# Side-chain swaps in a minibinder for a Lysobacter membrane protein

The starting design is a 66-residue minibinder that lays two helices across the strands and loops of its target, a membrane protein from Lysobacter.

Starting design: SNLSPEEKEALKQSHQAAVAELTRIYKKIKKILEDAGDDDGVEILQEIFDMMLIIMYGIYLIKLSQ

Target: MKNQIASLALLLSLGLAGPSHAAGIGDTGTVEESDGNISIEGTNIERSFVGTGGQLQIVGSNNRITVSGPLTSVTVDGAGNTVQVDSVKRVEITGAGSKVYYKSAPTKNGRPASSVTGIGSSVSKR

This is the structural model for those sequences.
């Protein structure tokens, strides 16, 4: 355990100093749509979707996602992700430097219920 | 700055990849603690996560300014 924890901390430090994992590739990862739910896991993915009231999940780095139509929730994990949605009830952002923009929310105050953990992230009306 | 645009982009992508991996680990540990009902543990974990993000961003900014 002790050596593995120290190795993980060292790898994270070297990752900040070392070459990018995305070097030489424009985008990598997976995109799945099922039962109105949209799941994106990857790096540098730029895609548009039509929402039908389901959930959007984004995991990764520097993804730029647009959803037309309604969503119940948006969950964003990672770094530097940007999401543009028309309508959403709940938003959760974890990590750093991610932005979610919404046009409307079907809630009493017109804003999605939001939870932002980490630094430099925001949920903003557009 | 002495860094080329290509070098700056590589630093940014490396930083973002590290943050994404830390976020994945954070959420995994958080779920374990929540399932165990360890609310104090979740609070400590979140404090560590926020501190690590601040440190990693500071290191990134230092490298970017060289």
């Amino acid at each position: 355990m002790k050596n593995q924890i120290a190795s993980l901390a060292l790898l994270l430090s070297l990752g900040l100093a070392g070459p990018s994992h995305a070097a030489g590739i424009g985008d990598t990862g997976t995109v799945e749509e099922s039962d109105g739910n949209i799941s994106i896991e990857g790096t540098n993915i730029e895609r548009s979707f039509v929402g039908t009231g389901g959930q959007l999940q984004i995991v990764g780095s520097n993804n730029r996602i647009t959803v037309s139509g309604p969503l119940t929730s948006v969950t964003v994990d990672g770094a530097g992700n940007t999401v543009q949605v028309d309508s959403v009830k709940r938003v959760e952002i974890t990590g750093a430097g991610s932005k979610v923009y919404y046009k409307s929310a079907p809630t009493k105050n017109g804003r999605p219920a939001s939870s932002v953990t980490g630094i430099g992230s925001s949920v903003s009306k557009r | 700055s002495n860094l080329s645009p290509e070098e700056k982009e590589a630093l940014k992508q490396s930083h973002q990849a590290a943050v994404a991996e830390l976020t994945r680990i954070y959420k995994k540990i958080k779920k374990i603690l929540e399932d165990a009902g360890d609310d104090d543990g979740v609070e400590i974990l979140q404090e560590i996560f926020d501190m690590m993000l601040i440190i990693m961003y500071g290191i990134y900014l230092i490298k970017l300014s060289q």

In binder helix 1, Val19, Ala20, Thr23 and Tyr26 cover a patch of mostly small residues, and Lys27 forms a salt bridge with target Asp77. Helix 2 rests around target Thr117, Gly118 and Ile119.

All structures and binding outcomes here are computed, with no experimental support. Each design modifies the incumbent, the best design so far. Residues belong to the binder unless marked as the target's.

## Tyr26→Ala and Ile54→Val

Tyr26 lies against target Thr94 and Thr117, and Ile54 in helix 2 against target Ile119. Are these swaps bad news for binding?

Result: Yes, the prediction is very bad news, and no reliable pose emerges. Both side chains shrink, which probably removes useful packing.

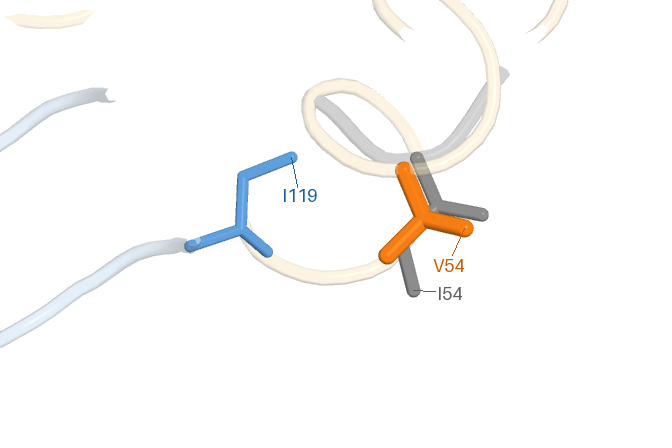
Ile54→Val overlaid on the earlier pose, with the old side chain gray, the new one orange and target Ile119 blue. Throughout, dashed lines are the polar contacts of just the one model drawn; only those that persist from model to model count as bonds in the text.

## Glu21→Asp and Arg24→Val

Neither original helix 1 residue holds a steady target contact. What happens to binding with these swaps?

Result: Predicted binding improves, making this the incumbent. Val24 grazes target Val59, while Asp21 stays free. Lys27 gains a salt bridge to target Glu92, which may outweigh Gln16's lost hydrogen bond to target Ser61.

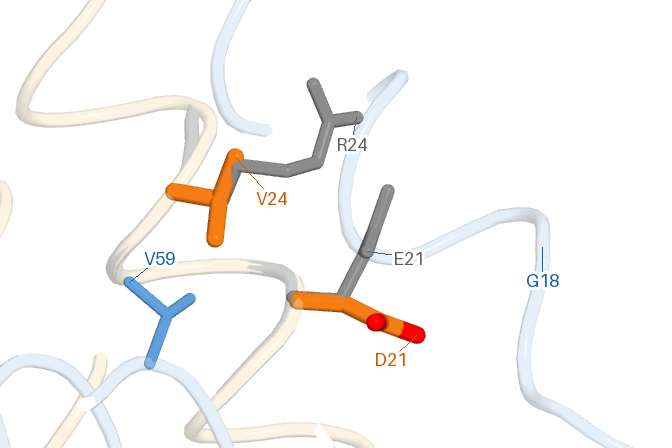
Glu21→Asp and Arg24→Val with target Gly18 and Val59, the old binder overlaid on the new pose.

## Gln13→Lys and Lys30→Asn

In helix 1, Gln13 rests on target Ala23 and Lys30 brushes target Glu92. What happens to affinity when both change?

Result: Predicted affinity falls sharply. Lys13 meets target Gly24, Asn30 has no lasting contact, and Asp38 loses its hydrogen bond to target Gln4. Removing a positive charge near target Glu92 may contribute.

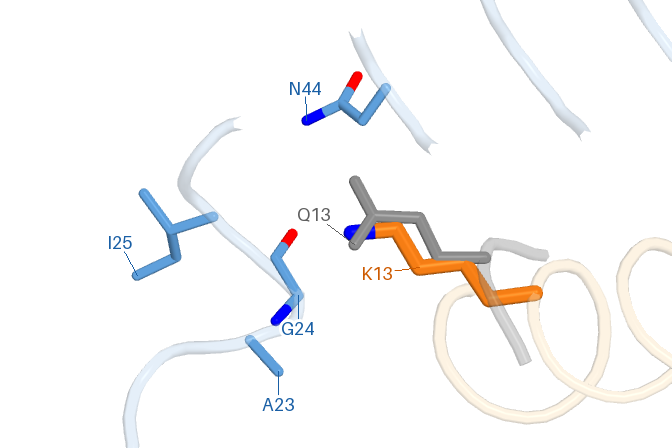
Gln13→Lys with target Ala23, Gly24, Ile25 and Asn44.

## Ile25→Trp and Lys27→Asn

Ile25 in helix 1 touches target Gly15, while Lys27 pairs with target Asp77 and Glu92. Is binding lost with these swaps?

Result: Yes, modelled binding declines steeply, with no dependable pose. Asparagine cannot form salt bridges and tryptophan may crowd the target helix, so either could be responsible.

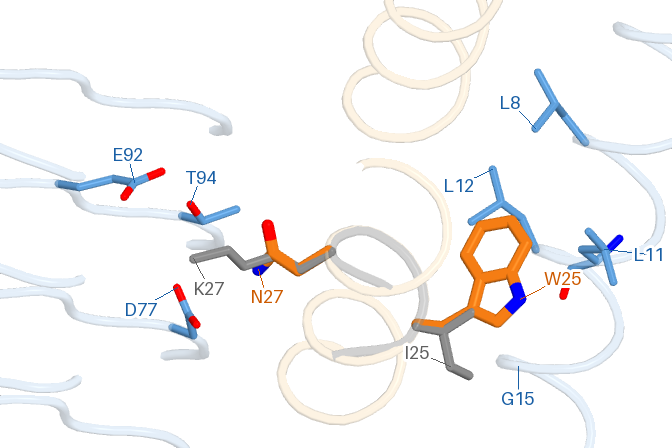
Lys27→Asn and Ile25→Trp overlaid on the earlier pose, with target Leu12, Gly15, Asp77 and Glu92.

## Asp50→Leu

Asp50 in helix 2 hydrogen-bonds to the backbone of target Gly118. Is leucine here bad news for binding?

Result: No, it is good news for predicted binding, and this design becomes the incumbent. Leu50 settles against target Gly118, while Leu22 gains contact with target Leu11 and Ile44 with target Gln4. Partly burying aspartate's charge probably costs more than its hydrogen bond repays.

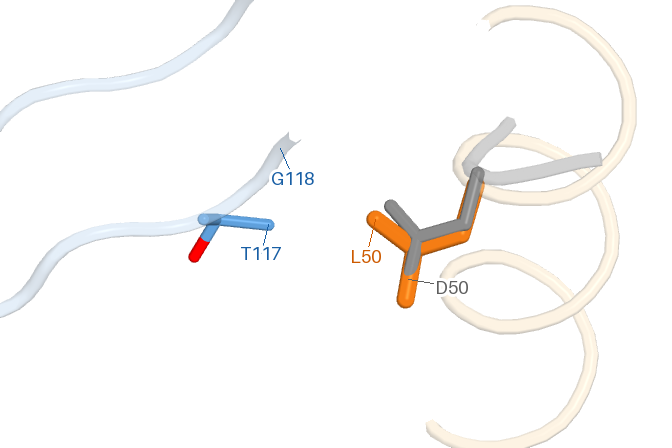
Asp50→Leu with target Thr117 and Gly118.

## Val19→Ala and Leu45→His

Val19 covers target Ala79, and Leu45 in helix 2 meets target Leu11. What happens to binding when the binder carries both swaps?

Result: Binding is predicted to deteriorate greatly. The binder sits differently, with Ala19 skimming target Thr43 and Ser61, and His45 against target Leu10. Reduced hydrophobic contact on both helices may explain the move.

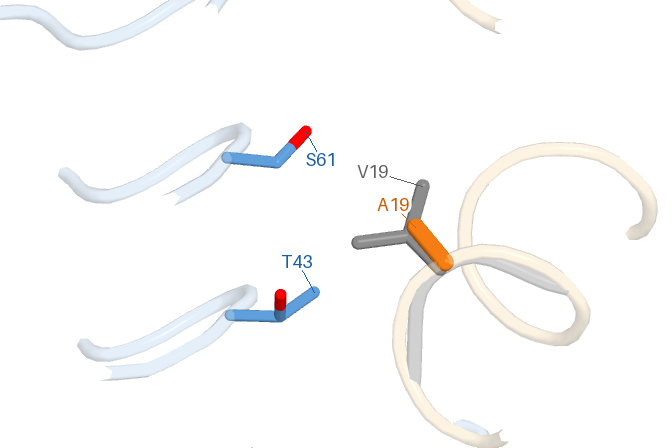
Val19→Ala with target Thr43 and Ser61, the old binder overlaid on the new pose.

## Ala20→Asn and Ile44→Leu

Ala20 sits against target Gly60, and Ile44 in helix 2 against target Gln4. What happens to affinity with these replacements?

Result: Computed affinity falls steeply, and the binder's placement becomes uncertain. Asparagine may be too large and polar for the close approach to the target strand, though its effect is not isolated.

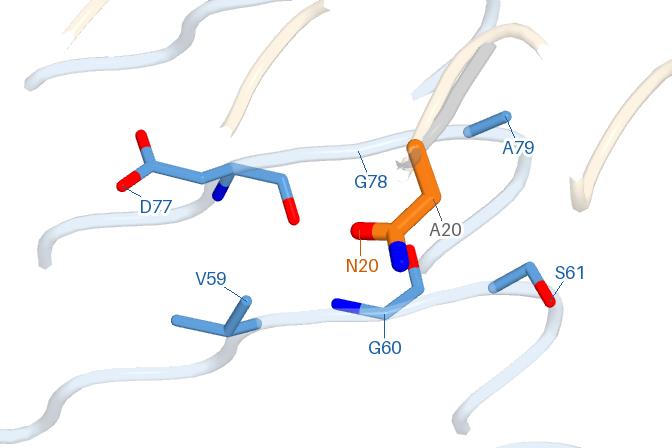
Ala20→Asn overlaid on the earlier pose, with target Val59, Gly60, Ser61 and Gly78.

## Leu22→Thr and Lys27→Tyr

Leu22 in helix 1 touches target Leu11, and Lys27 bridges target Asp77 and Glu92. Is binding lost when both are replaced?

Result: Yes, predicted binding declines severely, leaving no trustworthy pose. The pair removes a positive charge and some hydrophobic surface, and both losses plausibly matter.

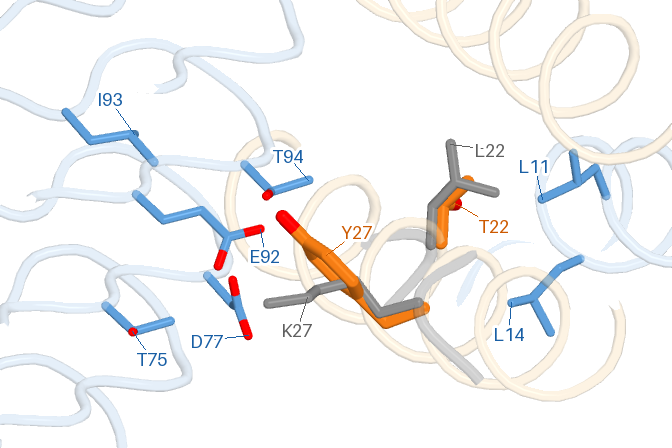
Lys27→Tyr and Leu22→Thr overlaid on the earlier pose, with target Leu11, Asp77 and Glu92.

## Leu50→Ala and Leu53→Val

Both helix 2 leucines contact target Gly118, and Leu53 also reaches target Gly95 and Ile119. Is shortening them bad news for binding?

Result: Yes, predicted binding is far worse, with no convincing pose. Glycine has no side chain to offer, so the binder probably needs longer residues to reach these loops.

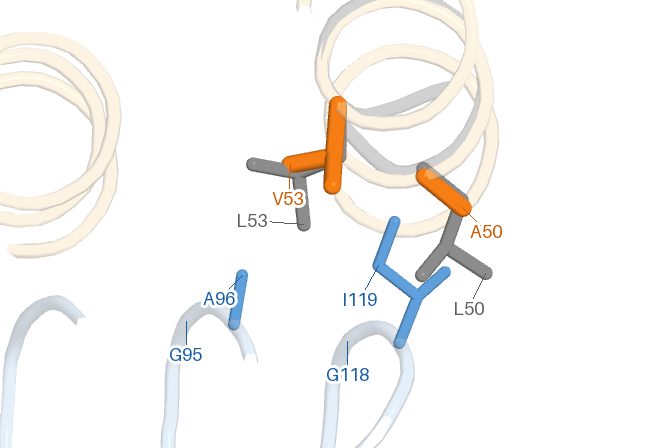
Leu53→Val and Leu50→Ala overlaid on the earlier pose, with target Gly95, Ala96, Gly118 and Ile119.

## His15→Tyr and Leu50→Tyr

His15 in helix 1 has no steady partner, while Leu50 lies on target Gly118. What happens to binding with tyrosine at both positions?

Result: Modelled binding improves, and both swaps enter the incumbent. Tyr15 just reaches target Ala96. Tyr50 covers target Thr117 and Gly118 and hydrogen-bonds to the latter's backbone, while Leu22 and Ile25 pick up target Leu12. Combining packing with an uncharged hydrogen bond may help, but neither tyrosine is tested alone.

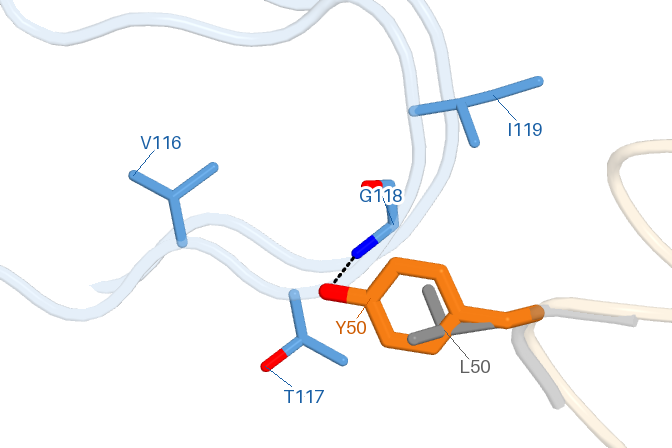
Leu50→Tyr with target Val116, Thr117, Gly118 and Ile119.

## Ile25→Leu and Leu33→Arg

In helix 1, Ile25 contacts target Leu12 and Gly15, and Leu33 grazes target Leu8. What happens to affinity when these swaps are introduced?

Result: Predicted affinity holds steady, and the incumbent stays. The pose shifts, with Leu25 meeting target Leu11 and Arg33 hydrogen-bonding to target Gln4. These gains may offset lost packing around target Leu12.

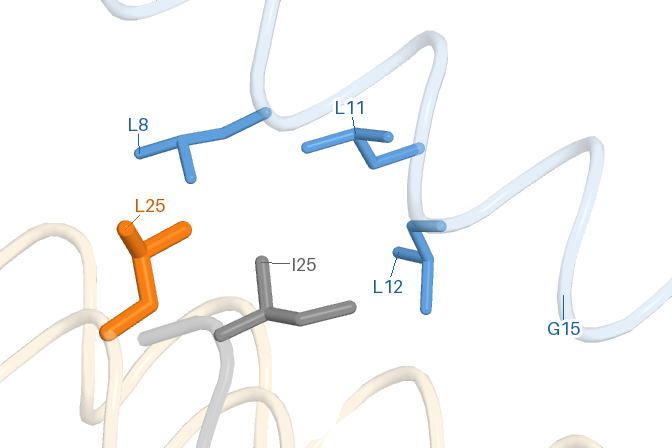
Ile25→Leu with target Leu8, Leu11, Leu12 and Gly15.

## Leu33→Phe and Ile44→Leu

Leu33 lightly touches target Leu8, while Ile44 nestles among target Gln4, Ile5 and Leu8. Is binding lost with this pair?

Result: No, predicted binding is preserved, though neither swap is kept. Phe33 finds no steady partner, and Leu44 retains only target Leu8. Packing along this target helix seems forgiving.

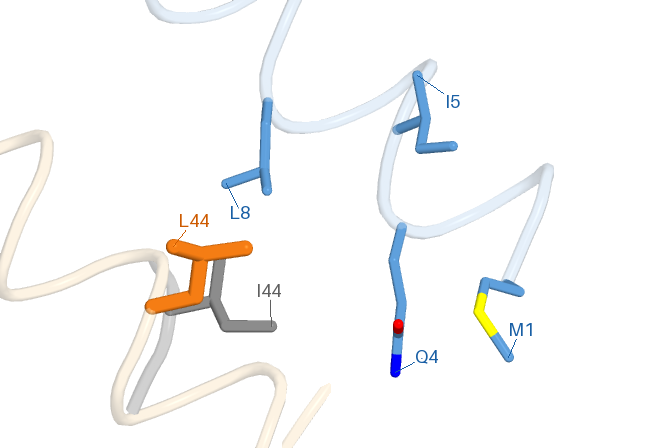
Ile44→Leu with target Met1, Gln4, Ile5 and Leu8.

## Ile25→Thr and Gln46→Lys

Ile25 rests on target Leu12 and Gly15, and Gln46 in helix 2 on target Thr117. Are these swaps bad news for binding?

Result: No, the prediction is neither good nor bad, so the incumbent remains. Thr25 keeps the same partners, perhaps because it branches like isoleucine. Lys46 only brushes target Thr117.

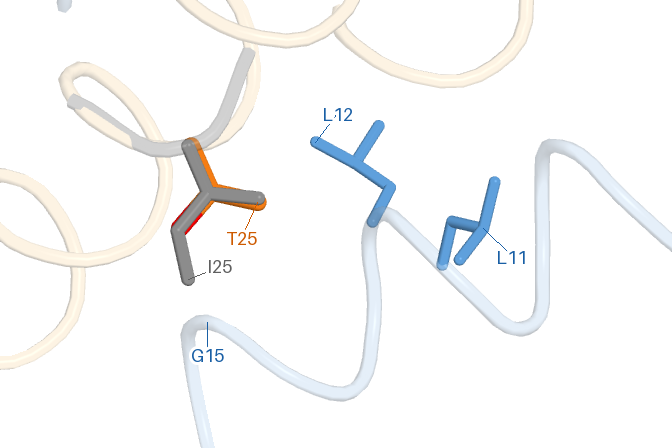
Ile25→Thr with target Leu11, Leu12 and Gly15.

## Gln16→Ala and Leu53→Met

Gln16 in helix 1 meets target Ala79, and Leu53 covers target Gly118 and Ile119. What happens to binding when both change?

Result: Computed binding deteriorates sharply. Ala16 makes only glancing contacts, Met53 lies against target Gly95, Ala96 and Ile119, and Ile25 and Ile29 lose target Leu12. The altered fit at the loops may loosen packing farther away.

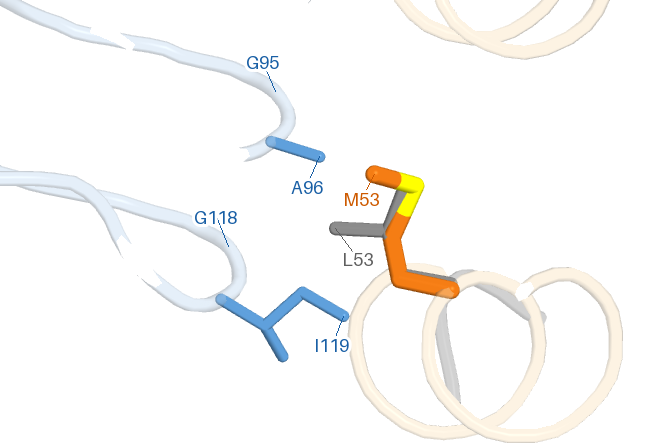
Leu53→Met with target Gly95, Ala96, Gly118 and Ile119.

## Gly41→Ser

Gly41 in helix 2 skims target Gln4 and Leu8. What happens to affinity when serine is introduced?

Result: Affinity is expected to hold steady, and the swap is not carried forward. Ser41 grazes target Gln4 and Ile5, suggesting room for a small side chain but little benefit from it.

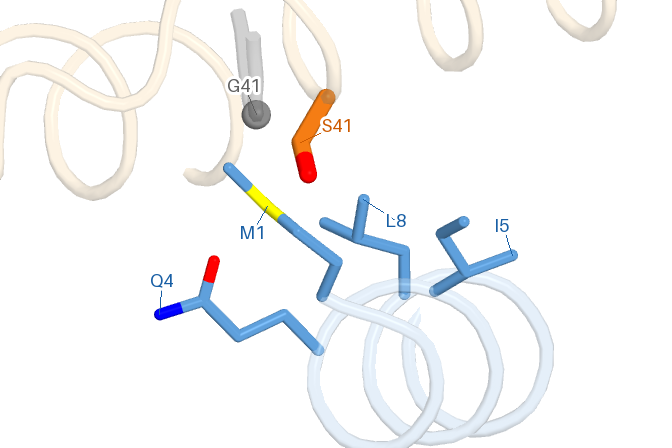
Gly41→Ser with target Met1, Gln4, Ile5 and Leu8.

## Ile25→Ser and Lys27→His

Ile25 touches target Leu12 and Gly15, while Lys27 pairs with target Asp77 and Glu92. Is binding lost with these replacements?

Result: Yes, predicted binding declines drastically, without a credible pose. Histidine is shorter than lysine and mostly neutral, so it probably cannot sustain the salt bridges. Serine also offers less packing surface.

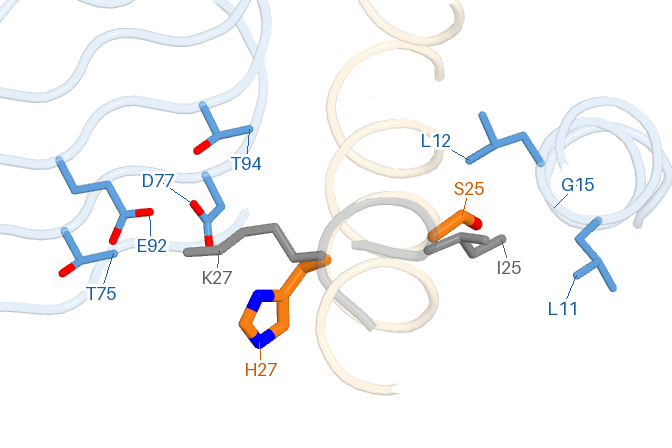
Lys27→His and Ile25→Ser overlaid on the earlier pose, with target Leu12, Gly15, Asp77 and Glu92.

## Gln13→Arg and Lys27→Glu

Gln13 hydrogen-bonds to the backbone of target Gly24, and Lys27 engages target Asp77 and Glu92. Are these swaps bad news for binding?

Result: Yes, modelled binding is far weaker, and the pose is unresolved. The target's acidic pair likely repels Glu27, although Arg13 may contribute too.

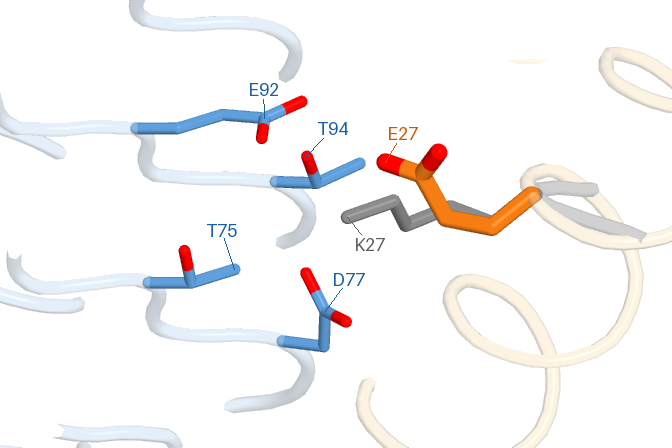
Lys27→Glu overlaid on the earlier pose, with target Thr75, Asp77, Glu92 and Thr94.

## Val19→Trp and Lys27→Asn

Val19 fits against target Ala79 and Gly95, and Lys27 against target Thr94 and the acidic pair. What happens to binding with both swapped?

Result: Predicted binding deteriorates greatly, with no reliable placement. Tryptophan may overfill a shallow site, while asparagine gives up the complementary charge.

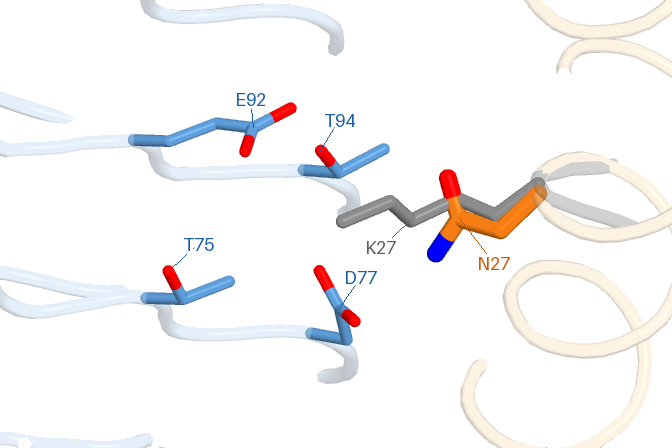
Lys27→Asn overlaid on the earlier pose, with target Thr75, Asp77, Glu92 and Thr94.

## Thr23→Ser

Thr23 in helix 1 contacts target Asp77, Gly78 and Thr94. What happens to affinity with serine in its place?

Result: Predicted affinity falls. Ser23 keeps only target Thr94, which suggests that threonine's methyl group fills a useful space.

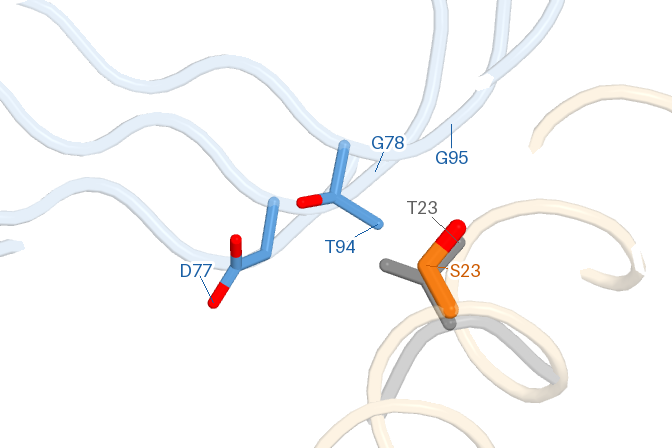
Thr23→Ser with target Asp77, Gly78, Thr94 and Gly95.

## The best design

The last incumbent carries His15→Tyr, Glu21→Asp, Arg24→Val and Asp50→Tyr, the last by way of leucine. It ranks far above the start in predicted binding, and its interface is modelled with confidence.

Final sequence: SNLSPEEKEALKQSYQAAVADLTVIYKKIKKILEDAGDDDGVEILQEIFYMMLIIMYGIYLIKLSQ

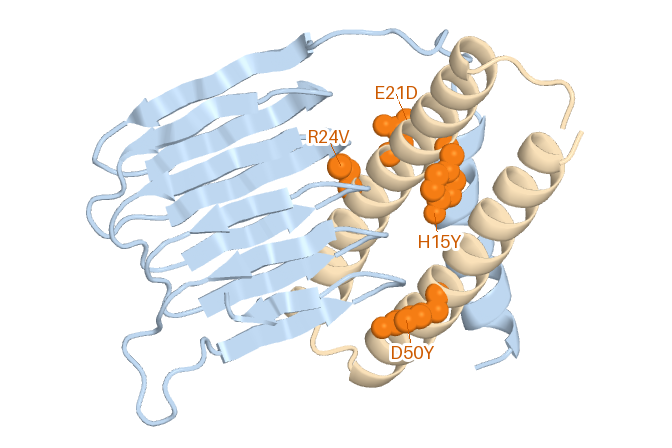
The whole final complex, with the target pale blue, the binder pale orange and side chains that differ from the start as orange spheres.

## What this target wants

On helix 1, the predictions favor a long, positive side chain at position 27, facing target Asp77 and Glu92. Every design lacking Lys27 fares far worse, although each carries a second swap. Nearby, compact Val19, Ala20 and Thr23 suit the shallow surface, with only threonine's advantage tested alone, and aromatic Tyr26 covers target Thr94 and Thr117.

On helix 2, they favor sizeable uncharged residues against target Thr117, Gly118 and Ile119: leucine or tyrosine at position 50, alongside Phe49 and Leu53. The target helix bearing Leu8 and Leu12 meets hydrophobic binder residues, including positions 22, 25, 29, 44, 45 and 48, with some latitude at 25 and 44.

The predictions argue against removing Lys27's charge, placing aspartate at 50, enlarging 19 or 20, or trimming the side chains that reach the target's strands and loops, though most of these cautions rest on paired swaps.